Nanobody mutations against the cell shape determination protein CcmA

The site on CcmA, a protein from unclassified Pelagibacteraceae, posed a mixed chemical problem. Along its strands and an adjoining loop, isoleucine and leucine lay close beside aspartates, so a binder had to cover hydrophobic side chains without leaving buried carboxylates unpaired.

Target sequence: MSIFGNKEKEQNSSEEKFTFPHASEDQVNQSTLAQDIQIHGSVEAKDYINFDGSITGTIKAKTVNLGRSSYVKGSVTADQITVEGEVDGDIQGKDVYIKSSAKIKGTIRYSNIDIQDGSIINADLTIS

Starting nanobody sequence: QVQLQESGGGLVQPGGSLRLSCTASESISSFIRVGWYRQISGKERELVARINIGSGRTDYSDSVKGRFTITRDNTKNTVYLQMNSLKRGDTAVYYCNALLVVDGSLVKIWGQGTQVTVSS

Computed backbone of the complex, before any changes:
Amino acid sequence: MSIFGNKEKEQNSSEEKFTFPHASEDQVNQSTLAQDIQIHGSVEAKDYINFDGSITGTIKAKTVNLGRSSYVKGSVTADQITVEGEVDGDIQGKDVYIKSSAKIKGTIRYSNIDIQDGSIINADLTIS
Amino acid sequence: QVQLQESGGGLVQPGGSLRLSCTASESISSFIRVGWYRQISGKERELVARINIGSGRTDYSDSVKGRFTITRDNTKNTVYLQMNSLKRGDTAVYYCNALLVVDGSLVKIWGQGTQVTVSS
């Protein structure tokens, strides 16, 4: 998610304090749950979840990113799932990206999967 | 049992090119990744290049970046390594390796290797 990470090169602004185009564009909702969050239950968002906390339960969104500090006991369901943290349970996604720091046990159901070296996977892998 | 067959090795002069092929005995479309490793005489086997089948992402060792290109043809169950601007230091046995799922578990398989010799 780096749409706004790039900088504009120049500002040709002598007198214009007018509108900015990005205020009128469609915006993807992004939910971020930081490292100190502990949840027992379900987390659901329409579009995008960045999760770095601990949860026992369910995470569901269109895109889920599990950061290095994340711990999930339960299930993660999304169209796109990126795992850098620890999951004990079920992962179900269309495009699943397992990063080098990830530790996973349980099950992974996927259509496409990308596994980096260094990840620890003790899971049943099933194409769905 | 999935098998990998390498071909395309041989003798070439410095600056020359070779194309290696790795053909699987089954469809590679469900594989996780396929790649090339090499063993230079007296050294450990090292990564050369690999492609992640699902994402298309490629990885290259620094020593071959800009000279080697890995590609795939899922319809032929084959992964290619185009090797350009070959140097004497590229002399090695080149092995194809694949990561795939067998009965729910990750399995690595290796081909038999093909010799590439760069010599004048």

Numbering ran sequentially along each chain, without an antibody scheme. All structures and outcomes came from computational prediction, and none from an assay.

At the start, the binder's Ile32 in CDR1 and Val101 and Leu106 in CDR3 covered a hydrophobic patch formed by the target's Ile113, Ile115, Ile121 and Leu125. Binder Arg33 and Arg50 paired with target Asp117, while binder Asn52, Ser55 and Arg57 surrounded target Asp114. Each variant was built on, and compared with, the best design so far, called the template.

The mutant with threonine in place of Ser55, in CDR2, looked like a wash in the prediction. Both residues hydrogen-bonded to target Asp114 and rested against it. The hydroxyl was retained and the extra methyl apparently added little, so serine stayed.

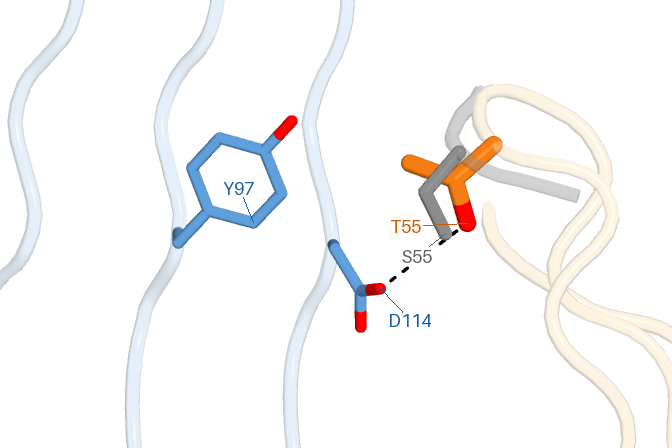
Threonine in place of Ser55 near target Tyr97 and Asp114, with the old side chain gray, the new one orange and target residues blue. Dashes in these pictures mark polar contacts in a single prediction; the text goes by what most predictions agree on, which may be fewer bonds.

In the variant with aspartate in place of Asn52, in CDR2, the predicted interaction was greatly weakened. The asparagine had lain against target Asp114, and without it the model found no reliable binding arrangement. A second carboxylate so close to the first was probably repelled.

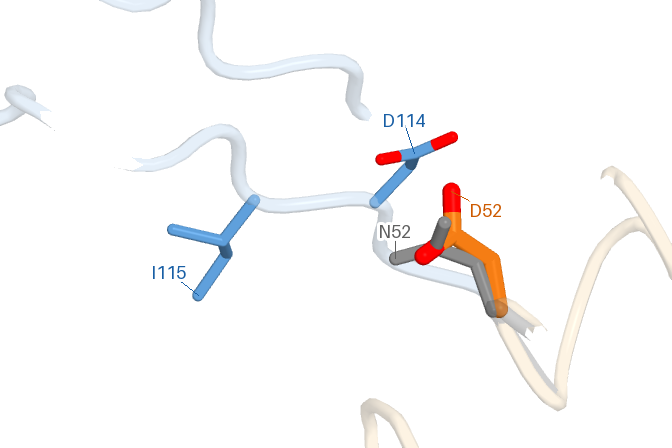
Aspartate in place of Asn52, laid onto the template's pose near target Asp114 and Ile115.

For lysine in place of Arg57, also in CDR2, the computed verdict was unfavorable. Arginine had formed a salt bridge with target Asp114, which lysine only grazed. Binder Asn52 and Ser55 also lost interactions with that aspartate, and binder Ile32 left target Ile115. New links from binder Asn52 to the target's Ile113 backbone and from binder Lys108 to target Asp117 did not compensate. Keeping the charge with a shorter side chain was apparently not enough.

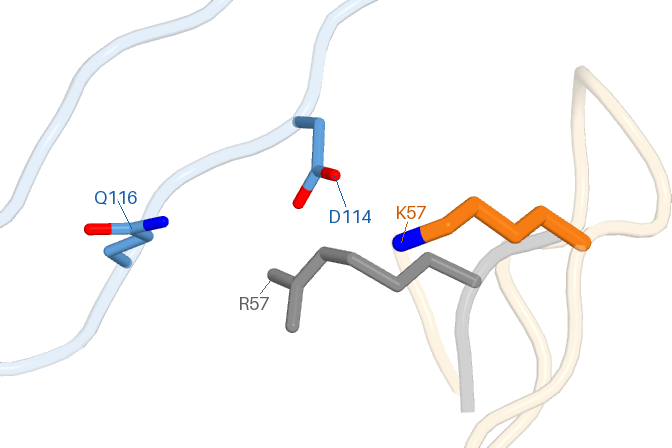
Lysine in place of Arg57, with target Asp114 and Gln116.

Tyrosine in place of Arg50, in CDR2, seemed to help predicted binding. It gave up a salt bridge with target Asp117 and settled against target Gln116. Binder Arg33 now lay against Asp117 and gained a hydrogen bond to the Gln116 backbone, and the binder's framework Tyr37 hydrogen-bonded to Asp117, although Ser55 drew away from target Asp114. Removing one of two arginines at the same carboxylate may have let the neighbors fit better. This variant became the template.

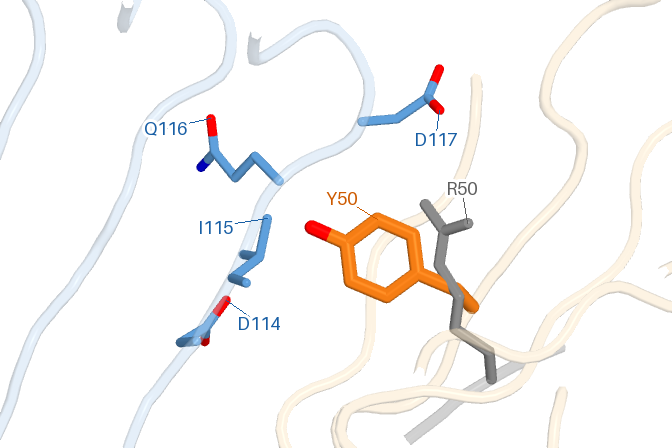
Tyrosine in place of Arg50, beside target Asp114 through Asp117.

Leucine in place of Asn52 yielded a much looser binder in the model. The contact with target Asp114 gave way to no dependable pose. Leucine is close to asparagine in size but cannot hydrogen-bond through its side chain, which probably made it a poor neighbor for a carboxylate.

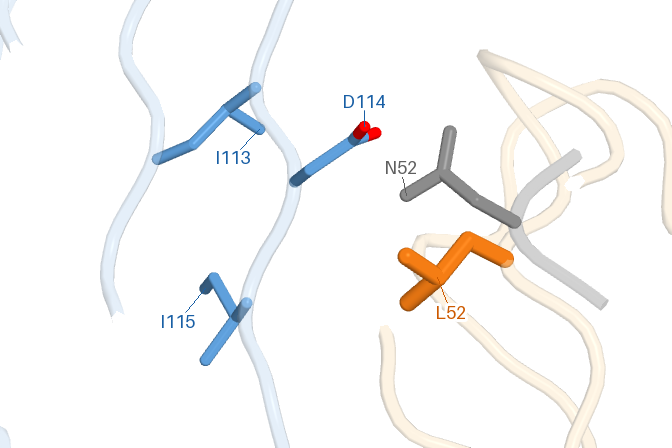
Leucine in place of Asn52, with target Ile113, Asp114 and Ile115.

The variant with isoleucine in place of Leu106, in CDR3, was predicted to bind less strongly. Leucine had touched target Ile115, Ile121 and Leu125, whereas isoleucine kept only the latter two. Moving the branch toward the backbone apparently spoiled the fit, even with size and hydrophobicity unchanged.

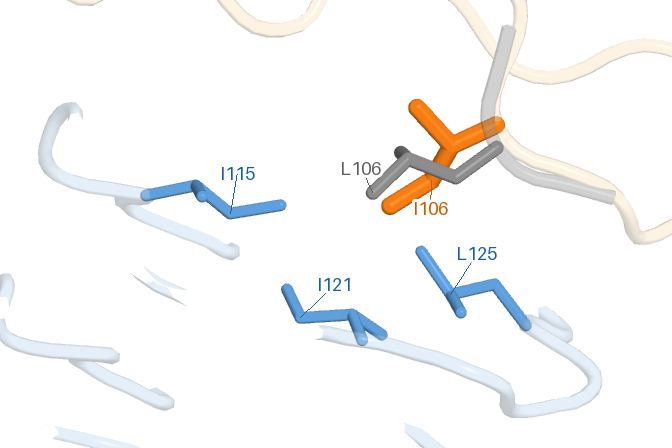
Isoleucine in place of Leu106, against target Ile115, Ile121 and Leu125.

The mutant with arginine in place of both Tyr50 and Gly54, and alanine in place of Val101, looked like a large step backward in the model. Arg54 reached the target's Ser111 backbone and Ile127, where glycine had made no steady contact. However, Arg50 only brushed target Asp117, the smaller Ala101 nearly lost target Leu125, and binder Arg33 and Tyr37 shed contacts with the target's Gln116 and Asp117 loop. The decline could not be assigned to one mutation.

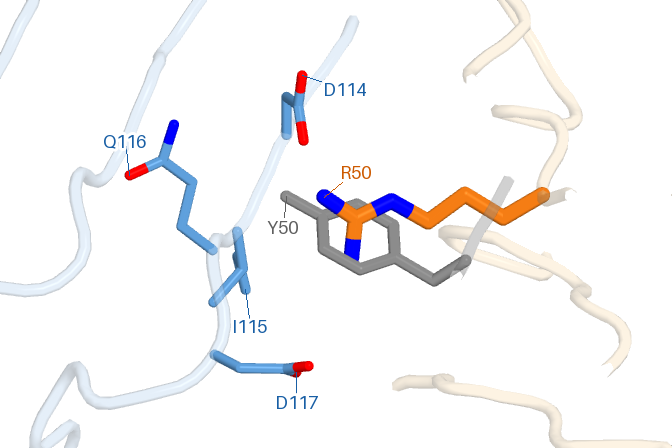
Arginine in place of Tyr50, beside target Asp114 through Asp117.

In the variant with leucine in place of Asn52 and arginine in place of both Gly54 and Val102, the modelled interaction was weakened. This time Leu52 did rest against target Asp114. Arg54 skimmed target Ser111 and Asn112, and position 102 in CDR3 made no lasting contact before or after. The arginines may have softened the cost of leucine through general attraction to an acidic site, but the contacts did not show why.

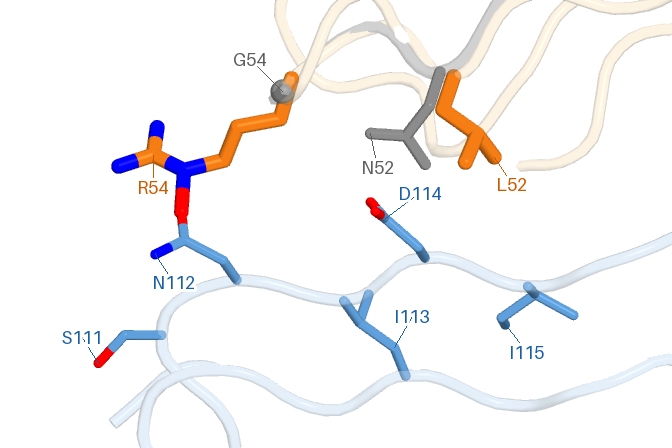
Leucine in place of Asn52 and arginine in place of Gly54, along target Ser111 through Ile115.

For histidine in place of Arg33, arginine in place of Tyr50 and glutamate in place of Val102, the computed verdict was strongly unfavorable. No trustworthy complex emerged. Arg33 had bridged to target Asp117 and hydrogen-bonded to the target backbone at Ile115 and Gln116, a job that the shorter, mostly neutral histidine was unlikely to fill. Losing the tyrosine and adding an acid could also have contributed.

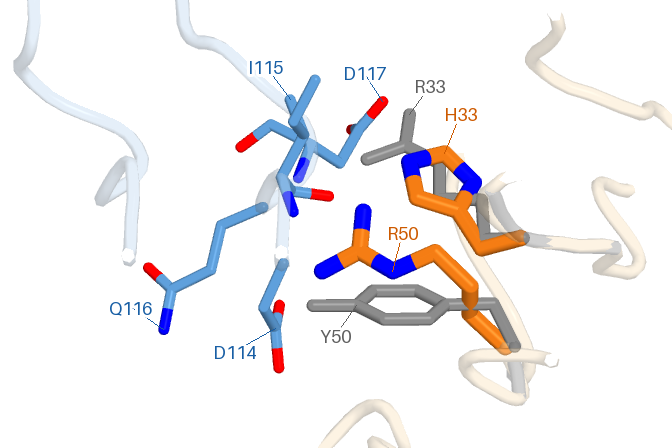
Histidine in place of Arg33 and arginine in place of Tyr50, laid onto the template's pose near target Asp114 through Asp117.

Phenylalanine in place of Leu106 seemed to hurt predicted binding badly. The model could no longer place the nanobody with confidence. The rigid ring was probably too bulky for the space among target Ile115, Ile121 and Leu125. Together with the isoleucine result, this suggested that shape mattered here as well as hydrophobicity.

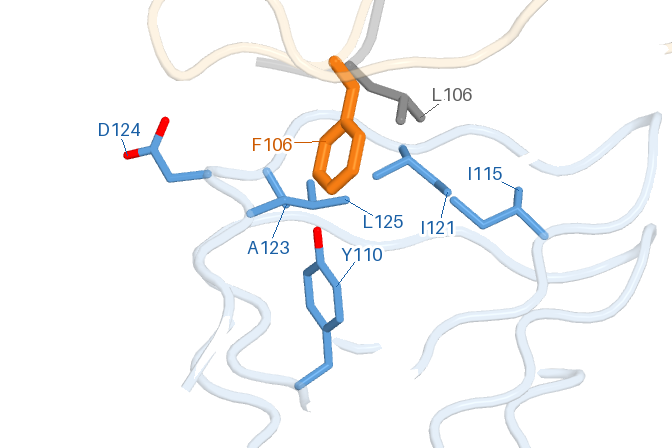
Phenylalanine in place of Leu106, laid onto the template's pose near target Tyr110, Ile115, Ile121 and Leu125.

Arginine in place of Ser55, histidine in place of Arg57 and aspartate in place of Lys108 together yielded a binder predicted to be tighter. Serine had by now been only just touching target Asp114, whereas the long Arg55 formed a salt bridge with target Asp95 and lay against target Asn112. His57 gave up the bridge to Asp114, binder Arg33 lost some packing against target Asp117, and position 108 had no steady contact either way. The new ion pair was a plausible source of the gain, though it was not isolated. All three mutations were carried into the new template.

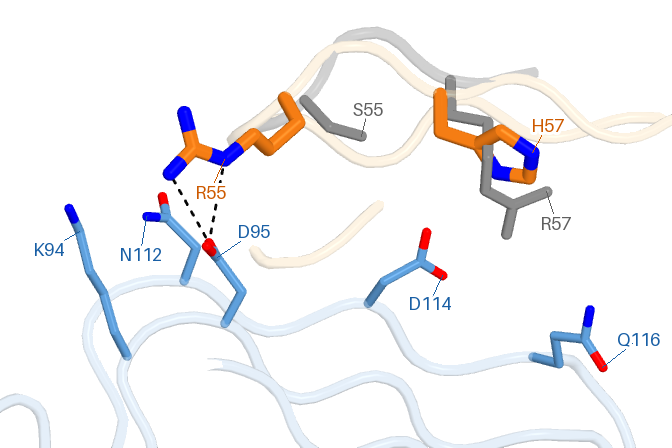
Arginine in place of Ser55 and histidine in place of Arg57, with target Asp95, Asn112 and Asp114.

The variant with methionine in place of Ile32, tryptophan in place of Arg33 and valine in place of Gly104 was expected to bind far less strongly. It had no credible pose. The original residues had, respectively, packed against target Ile113 and Ile115, paired with target Asp117, and made a backbone hydrogen bond with target Leu125. With all three changed, their separate costs were unknown.

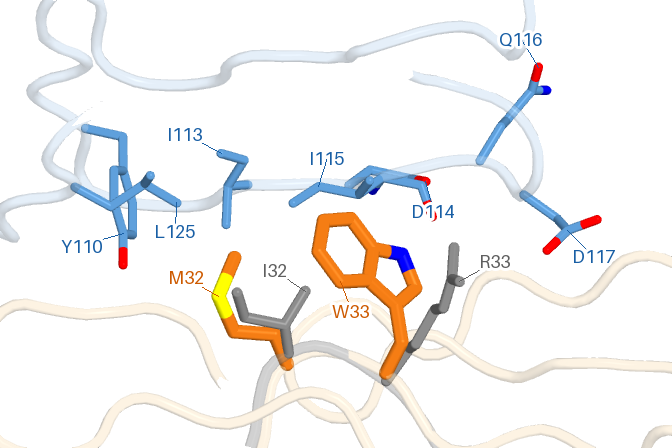
Tryptophan in place of Arg33 and methionine in place of Ile32, laid onto the template's pose near target Ile113, Ile115 and Asp117.

The mutant with arginine in place of Tyr50, serine in place of Arg55 and glutamate in place of Asp108 looked like a major setback in the prediction. Tyr50 had only lightly touched the target, and Arg50 regained its bridge to target Asp117, but binder Tyr37 lost its hold on that residue. Ser55 could not reach target Asp95 or Asn112, and Glu108, like the aspartate, had no steady partner. One recovered salt bridge apparently did not offset those losses.

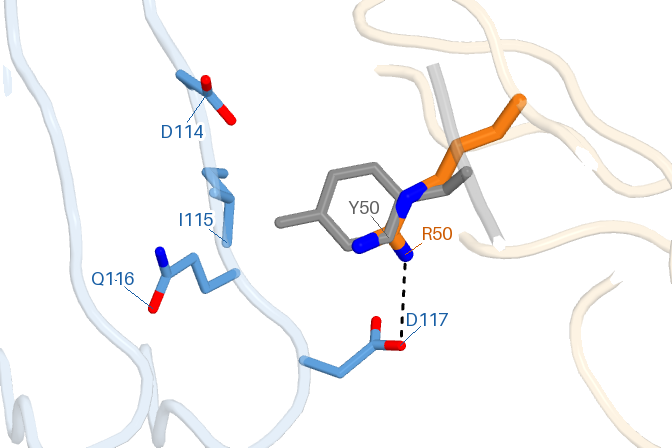
Arginine in place of Tyr50, with target Asp114, Ile115, Gln116 and Asp117.

In the variant with glutamate in place of Arg55, the computed interaction was severely weakened. No convincing arrangement remained. The mutation removed the partner of target Asp95 and probably set a like charge facing it, a harsher change than the neutral serine or threonine tolerated earlier.

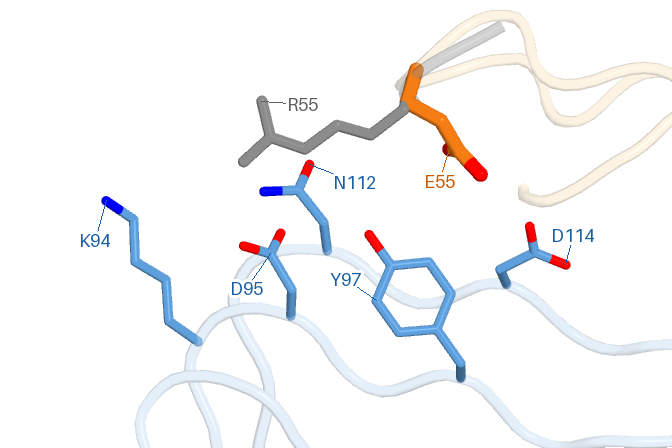
Glutamate in place of Arg55, laid onto the template's pose near target Asp95, Asn112 and Asp114.

For leucine in place of Gly104, in CDR3, the predicted verdict was neutral. The backbone hydrogen bond with target Leu125 survived, and the new side chain leaned on target Asp124 without evident benefit. A main-chain interaction can tolerate a different side chain, as this one seemed to. The template kept glycine.

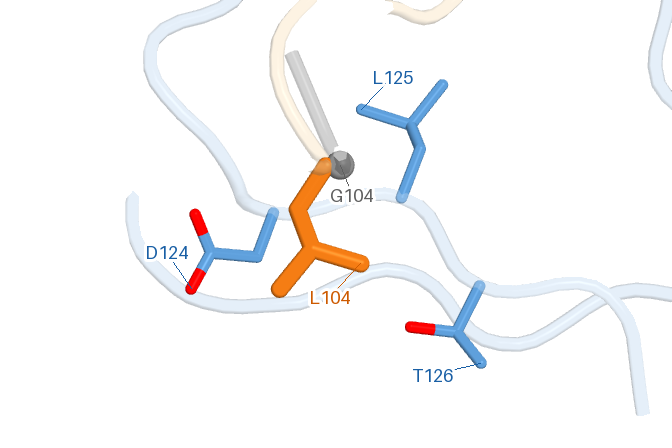
Leucine in place of Gly104, with target Asp124, Leu125 and Thr126.

Arginine in place of Ile32, aspartate in place of Tyr50 and asparagine in place of Leu106 seemed to hurt modelled binding greatly. The complex lost any well-defined pose. Two hydrophobic residues covering the target's nonpolar patch had become polar, and an acid had been introduced near target Asp117. Any of these could have been responsible.

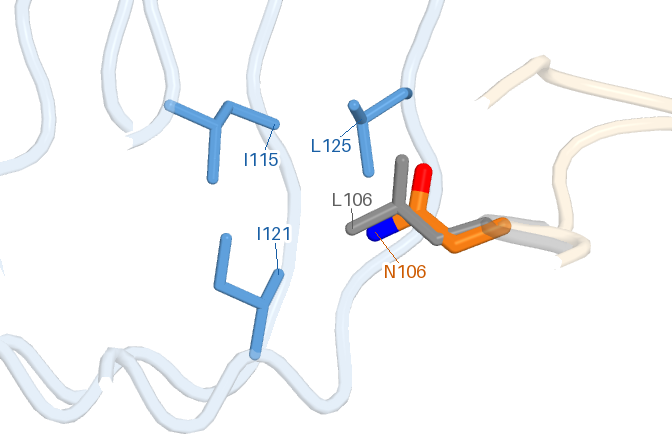
Asparagine in place of Leu106, laid onto the template's pose near target Ile115, Ile121 and Leu125.

Methionine in place of Arg33 yielded a binder predicted to be far looser. Again there was no reliable pose. Methionine is long and flexible too, but lacks the charge to pair with target Asp117 and the donors to bond to the target's Ile115 and Gln116 backbone. This single mutation pointed to the guanidinium group as the important feature, consistent with the histidine and tryptophan variants.

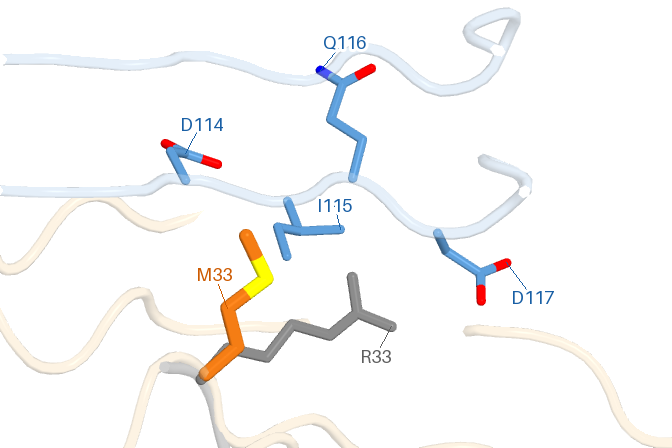
Methionine in place of Arg33, laid onto the template's pose near target Asp114 through Asp117.

The best design overall carried Tyr50, Arg55, His57 and Asp108. It was predicted to bind far better than the starting nanobody, with moderate confidence in the modelled interface.

Final nanobody sequence: QVQLQESGGGLVQPGGSLRLSCTASESISSFIRVGWYRQISGKERELVAYINIGRGHTDYSDSVKGRFTITRDNTKNTVYLQMNSLKRGDTAVYYCNALLVVDGSLVDIWGQGTQVTVSS

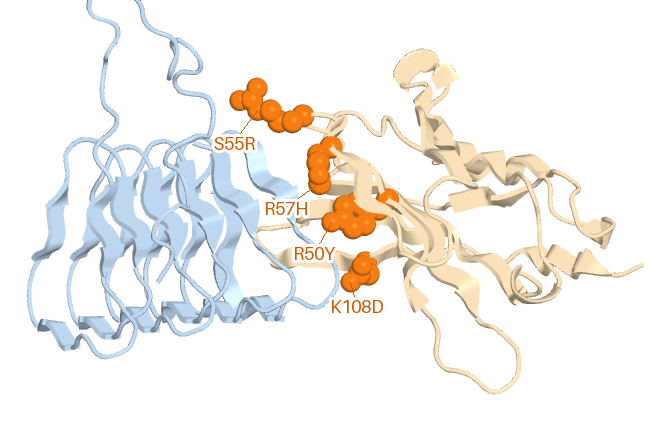
The final complex, with the target pale blue, the binder pale orange and the side chains that differ from the start as orange spheres.

The predictions favored a binder that met the target's aspartates with well-placed donors and positive charges. Arg33 served target Asp117 and the adjacent backbone, supported by the binder's framework Tyr37 and Leu47, and tyrosine was preferred to another arginine at position 50. Neutral, polar Asn52 suited target Asp114, hydrogen-bonding to it and to the target's Ile115 backbone in the final model. Arg55 supplied the reach to target Asp95, and the design carrying it did well without the bridge from position 57.

On the hydrophobic patch, the predictions favored leucine at binder position 106 over isoleucine or phenylalanine, alongside Ile32, Leu99 and Val101, which were not tested singly. Position 104 contributed through its backbone. The changes to avoid were acids at 52 or 55, leucine at 52, loss of the arginine at 33, and a different shape at 106.